Biochemist: The site's most distinctive residue is an arginine on a strand, beside a glycine-rich stretch of surface. The target is the bacterial phenolic acid decarboxylase PadC: MPHGLVGKRIKYRYANGWEYQVYYESEQKVSYEVISGPFAGRRAYQVTCSREVAPNIFMVGWYEETGTVVVQTVNLNAMEVTGFVAFPRWVFDNPALTHGNKDDDLPRLMHMRETMPDAPREIVFEVARIFSVETSIGGEHEKV

The starting binder is a 68-residue helical miniprotein: HPSRLSPEETRRNPARLVDNLLEIFREAGDEQAVRDAKRAFAEYERTGDAAEFYRKNQRIARASKARQ

Modelled complex:
Amino acid sequence: MPHGLVGKRIKYRYANGWEYQVYYESEQKVSYEVISGPFAGRRAYQVTCSREVAPNIFMVGWYEETGTVVVQTVNLNAMEVTGFVAFPRWVFDNPALTHGNKDDDLPRLMHMRETMPDAPREIVFEVARIFSVETSIGGEHEKV
Amino acid sequence: HPSRLSPEETRRNPARLVDNLLEIFREAGDEQAVRDAKRAFAEYERTGDAAEFYRKNQRIARASKARQ
């Protein structure tokens, strides 16, 4: 039985205005779009590890094609995402280079991950407020 | 390397960040941060300097958090 985050599309915003929309497709897959901030316009999907660590509290982790490492705790009781993000130096300093769609840009992004300056990494550890939760079966785009 | 963003997305993305910041700062009752965010966006509209705009936003948000 998949955990209760599976099938949900959430929107959340950090105190610095950075905003994300994330769809938790399965226990091992997310897709997302960056809605606001220097990375806005970036779209990607990621292979994840995720589990329910307490009732309605989930830990999700992934390693991006850019080299960025993300671990987040999604707390549906408090409506918060706590995000730990380790950005490669080139990513944090050059967000525009990460824009695009993973399907179209993967060779370029993987090449930069392998060749651009990784260190020192920029660590962002912040709490975001969840302001929208939709379940795919009841969503605006089908009610399926 | 050129941006993958369309010209319209390039114009709209800074405005979305400002809208988010204004909502956050207004909810906090921080009128200084509201004025500062509006000023930073107006400067961005004149100069097109996105990196400077994002740097100013981070400073404004940090200052607002420190006042709370």

Structural biologist: That arginine is the target's R13, which forms a salt bridge with binder E23. Every structure and binding effect here is computed, and none is measured.

Biochemist: What happens to binding if we change the binder with H1N/L21A/I24L?

Structural biologist: Predicted binding gets much weaker, and no reliable pose remains. On the first helix, L21 rests on target N16 and G17, and I24 on target R13 and A15, while the terminal H1 only grazes the target. Alanine shortens one packing side chain and leucine reshapes the other, but I can't separate their effects.

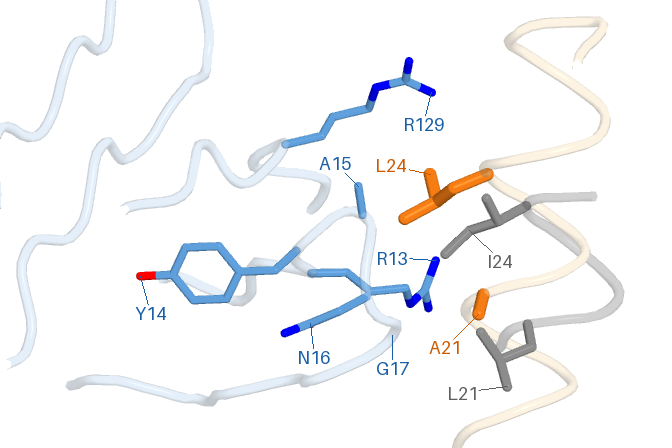
I24L and L21A near target R13, A15, N16 and G17, with old side chains gray, new ones orange and target residues blue. These views use one predicted model apiece and draw its polar contacts as dashes; some don't hold up in repeat predictions, and the text doesn't count them.

Biochemist: With L5Y/I24L/E27M, is binding tightened or loosened?

Structural biologist: Greatly loosened, by the look of the prediction, with no dependable placement. Binder L5, in the opening loop, lies against target G41 and H99, where tyrosine may be too bulky. Methionine removes binder E27's charge near target R129. I24L appears again, though never alone.

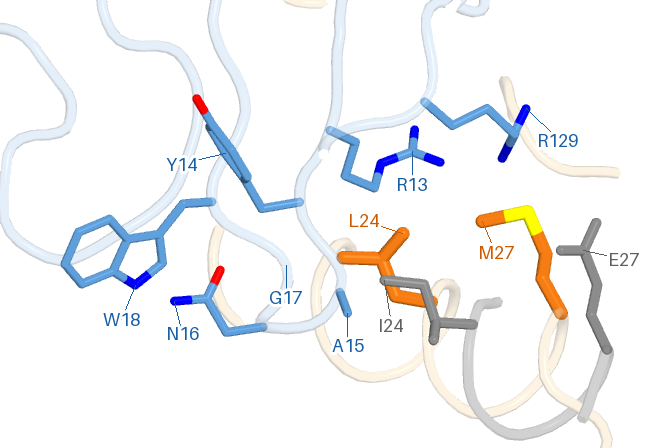
I24L and E27M, overlaid on the earlier pose, near target R13, A15 and R129.

Biochemist: Does V18L/A37V/K65Q do anything to binding at all?

Structural biologist: Yes, it strengthens predicted binding, and this becomes the running best. On the third helix, K65 only brushes target E126, whereas glutamine hydrogen-bonds to it and packs against target A15. Binder positions 18 and 37 make no lasting target contact before or after. The pose shifts, parting binder R4 from target G100 and binder Y54 from target G37. Glutamine's fit may help, but the credit belongs to the set.

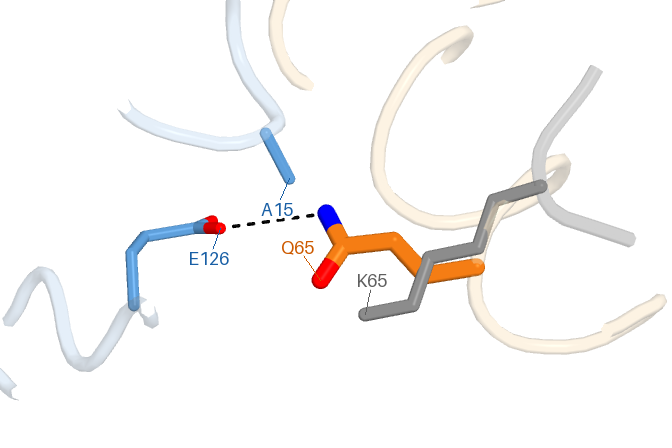
K65Q with target A15 and E126.

Biochemist: Is P14V a gain or a loss for binding, in your view?

Structural biologist: Seemingly a large loss: the model can't settle on a pose. Binder P14, in the first helix, has no stable contact with the target, so contacts don't explain this.

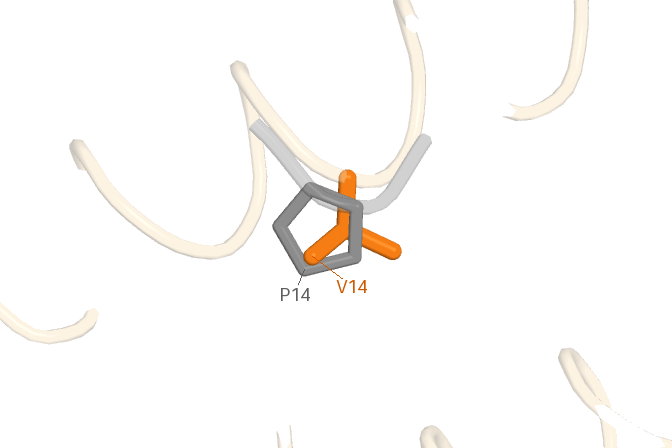
P14V overlaid on the earlier pose, with no target residue close enough to draw.

Biochemist: What happens if we go with Q58F?

Structural biologist: Predicted binding gets far weaker. Q58, on the third helix, packs against target N16 and hydrogen-bonds to it. Phenylalanine instead touches target W18, F92 and V124. I infer that these hydrophobic contacts don't make up for losing the pairing of two amides.

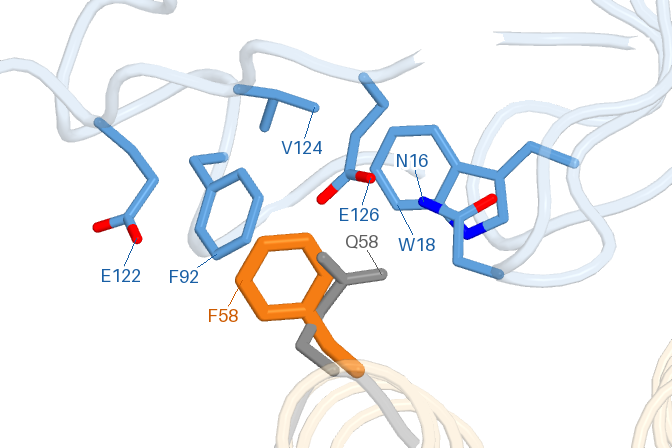
Q58F with target N16, W18, F92 and V124.

Biochemist: With P14V/Q58F together, is binding tightened or loosened?

Structural biologist: Much loosened in the prediction, with no convincing pose. Neither change rescues the other, and the ring at binder position 58 still can't supply glutamine's hydrogen bond to target N16.

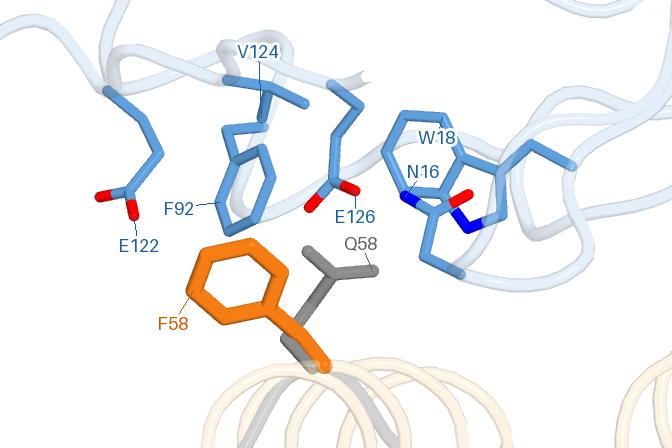
Q58F, overlaid on the earlier pose, near target N16, W18 and F92.

Biochemist: Does R16M/L17S/I24M do anything to binding?

Structural biologist: Yes, it sharply weakens predicted binding, leaving the placement uncertain. All sit on the first helix: R16 leans on target S36, L17 covers target G17 and G37, and I24 meets target R13 and A15. Glycines expose backbone that leucine can lie against, and a small, polar serine probably covers it poorly. The methionines could also contribute.

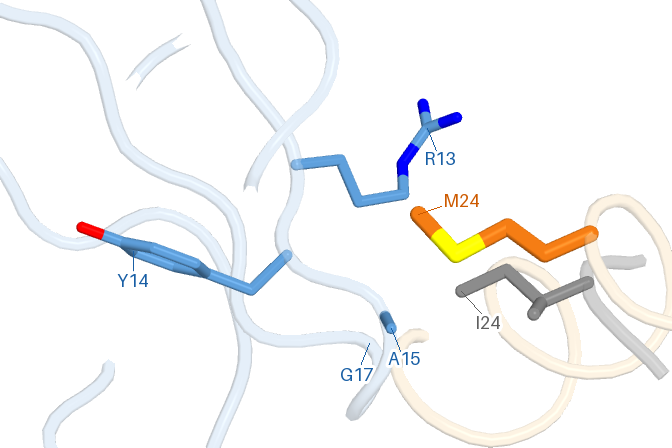
I24M with target R13, Y14, A15 and G17.

Biochemist: Would you call R4M/R16K/Y54F a gain or a loss?

Structural biologist: A large predicted loss, without a trustworthy pose. Binder R4 only skims target R43, R16 lies on target S36, and Y54, on the third helix, lies on target P38. Lysine keeps the charge and phenylalanine keeps the ring, so arginine's guanidinium or tyrosine's hydroxyl may matter, but neither is tested alone.

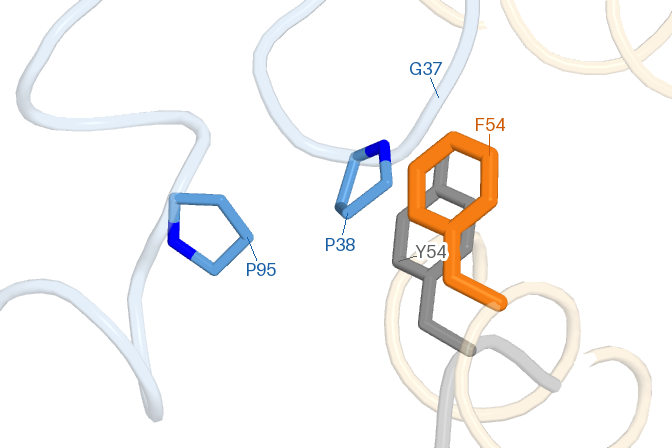
Y54F with target G37, P38 and P95.

Biochemist: What happens to binding with L17K/L21M/Y54F?

Structural biologist: It is predicted to get much weaker, and the binder finds no clear position. Lysine puts a charge where L17 covers the target's glycines, and methionine replaces L21 against target N16 and G17 with a more flexible chain. Burying a charge is plausibly costly, though the ring on target P38 loses its hydroxyl too.

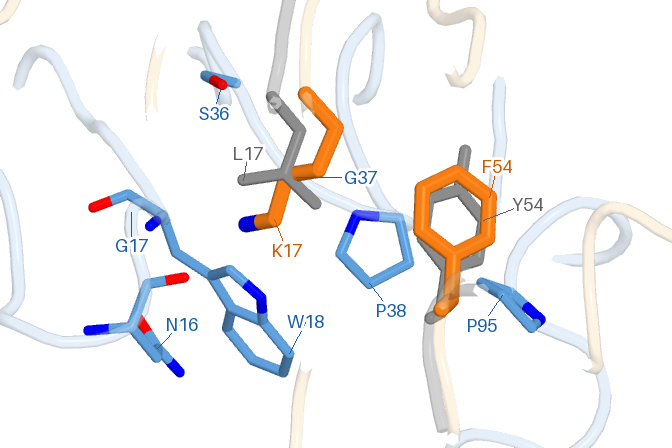
L17K and Y54F, overlaid on the earlier pose, near target G17, G37 and P38.

Biochemist: With N20W, is binding tightened or loosened?

Structural biologist: Severely loosened, the model suggests, with no credible pose. Binder N20, in the first helix, packs against target R13 and G17 and hydrogen-bonds to the G17 backbone, E19 and S36. Its small amide both donates and accepts hydrogen bonds. Tryptophan probably neither fits that space nor reproduces the network.

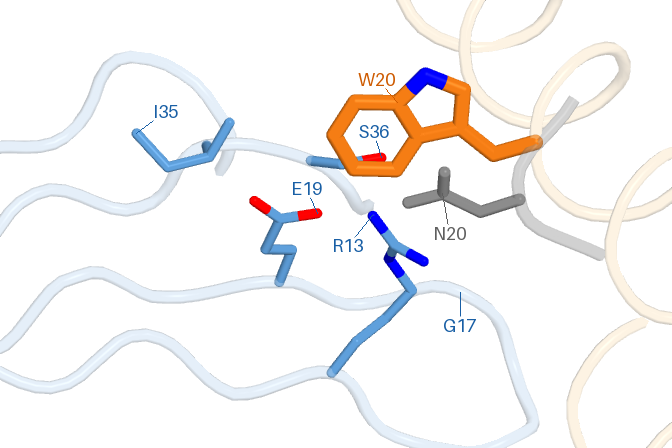
N20W with target R13, G17, E19 and S36.

Biochemist: Does A15R/N57S do anything at all?

Structural biologist: Yes, predicted binding strengthens, and both changes join the running best. These binder positions, on the first and third helices, have no persistent target contact either way. The pose shifts and binder Y54 regains target G37, so the benefit may be indirect. I can't assign it to either change.

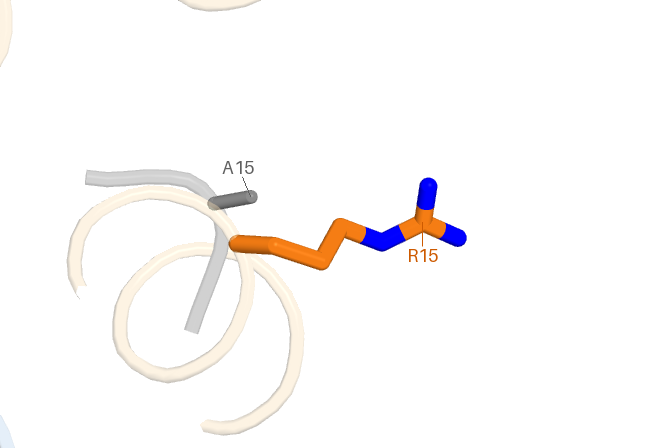
A15R, with no target residue close enough to draw.

Biochemist: Is L5H/R16F/Y54L a gain or a loss, in your view?

Structural biologist: A heavy loss, as modelled. The binder adopts a different pose, in which H5 lacks leucine's contacts with target G41 and H99. F16 leaves the edge of target I35 and S36 for target G61, W62, V69 and V71. L54 trades target G37 and P38 for T73, T82 and F125. Finding hydrophobic partners elsewhere apparently doesn't replace the original fit.

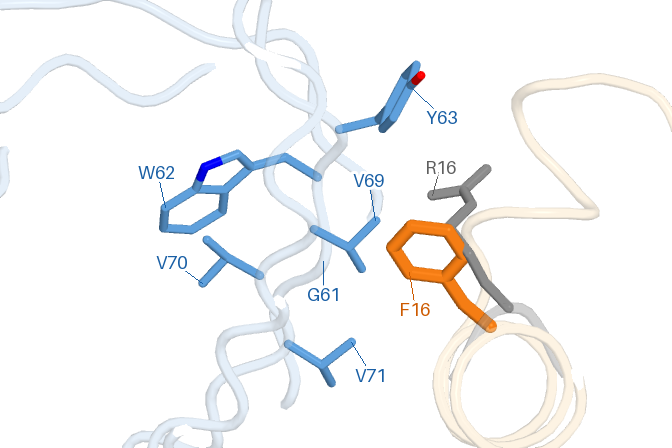
R16F with target G61, W62, V69 and V71, the old binder overlaid on the new pose.

Biochemist: What happens if we go with P14V on the present running best?

Structural biologist: Predicted binding improves, and the valine is carried forward. Neither proline nor valine makes steady target contact here. The same change was very damaging before A15R/N57S, so its effect seems to depend on the surrounding binder sequence, perhaps through the neighboring R15. The contacts offer no explanation.

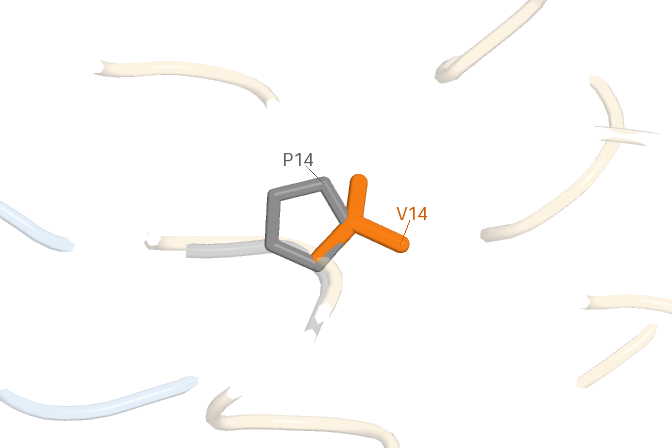
P14V, with no target residue near enough to show.

Biochemist: With Y54L alone, is binding tightened or loosened?

Structural biologist: Greatly loosened, by the look of the model, and no firm pose emerges. Binder Y54 lies across target G37 and P38. A flat ring suits glycine backbone and proline, and branched leucine probably can't match it. The ring may not be the whole story, since both designs containing Y54F also fare poorly.

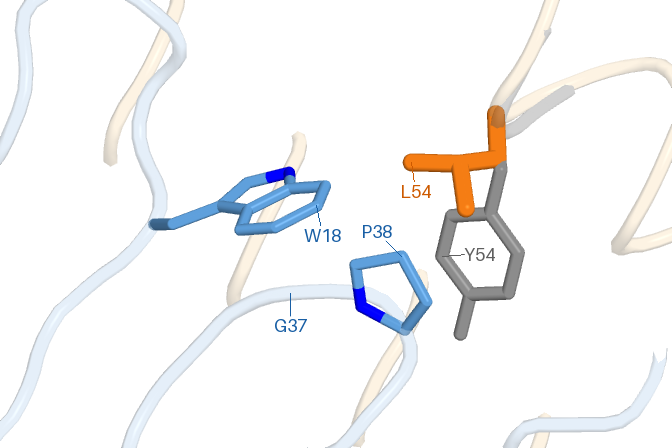
Y54L, overlaid on the earlier pose, near target W18, G37 and P38.

Biochemist: Does S3T/N20D/L21V do anything to binding?

Structural biologist: Yes, it greatly weakens predicted binding, and the pose becomes unreliable. Binder S3 only grazes target A96 and H99. Aspartate keeps N20's size, but loses its side-chain hydrogen-bond donor and brings a negative charge beside target E19. Valine shortens L21's reach toward target N16 and G17. Either could account for the result.

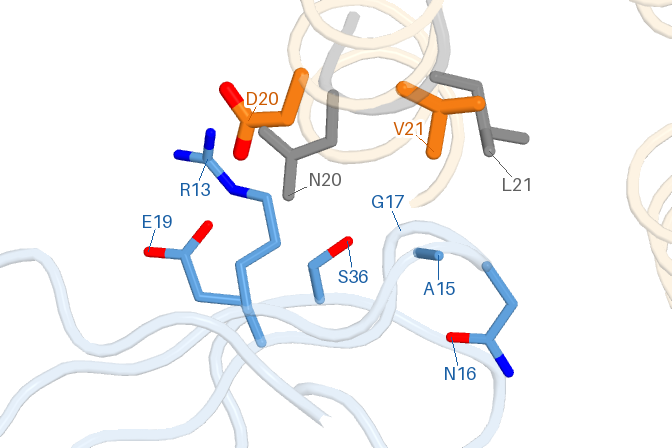
N20D and L21V, overlaid on the earlier pose, near target N16, G17, E19 and S36.

Biochemist: Would you call Q65Y a gain or a loss?

Structural biologist: Seemingly a large loss, since the prediction gives no assured pose. Binder Q65 packs against target A15. I suspect a rigid aromatic ring is harder to accommodate there than a slender, flexible glutamine.

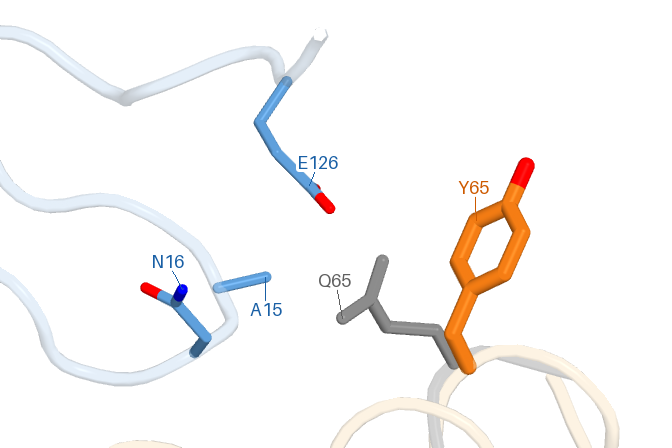
Q65Y, overlaid on the earlier pose, near target A15, N16 and E126.

Biochemist: Which design is best overall?

Structural biologist: The one carrying P14V/A15R/V18L/A37V/N57S/K65Q. It has a confidently modelled interface and is predicted to bind far better than the start, although only Q65 among the changed residues steadily touches the target.

Its sequence is: HPSRLSPEETRRNVRRLLDNLLEIFREAGDEQAVRDVKRAFAEYERTGDAAEFYRKSQRIARASQARQ

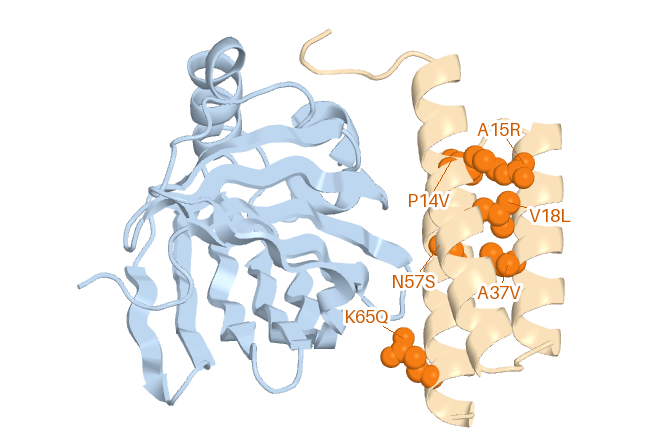
The final complex, with the target pale blue, the binder pale orange and side chains that differ from the start as orange spheres.

Biochemist: So what does this target want from a binder?

Structural biologist: The predictions favor a small, neutral amide at binder position 20, bonding to target G17, E19 and S36. Around it, they favor keeping L17, L21 and I24 over the target's glycines, N16, A15 and R13, though these are only changed in combination. On the third helix, they favor tyrosine at 54 on target G37 and P38, glutamine at 58 paired with target N16, and glutamine at 65 against target A15.

In the final model, binder E23 and E27 form salt bridges with target R13 and R129. Binder N13 and R16 hydrogen-bond to the backbone of target A40 and I35, respectively, while binder L5 rests on target H99 and A61 on target N16.

The predictions disfavor aromatic replacements at binder positions 20, 58 and 65, leucine at 54, and combinations that shrink the packing leucines or introduce charge at 17 or 20. They favor preserving that contact face while varying positions away from it, with each change judged in the sequence that will carry it.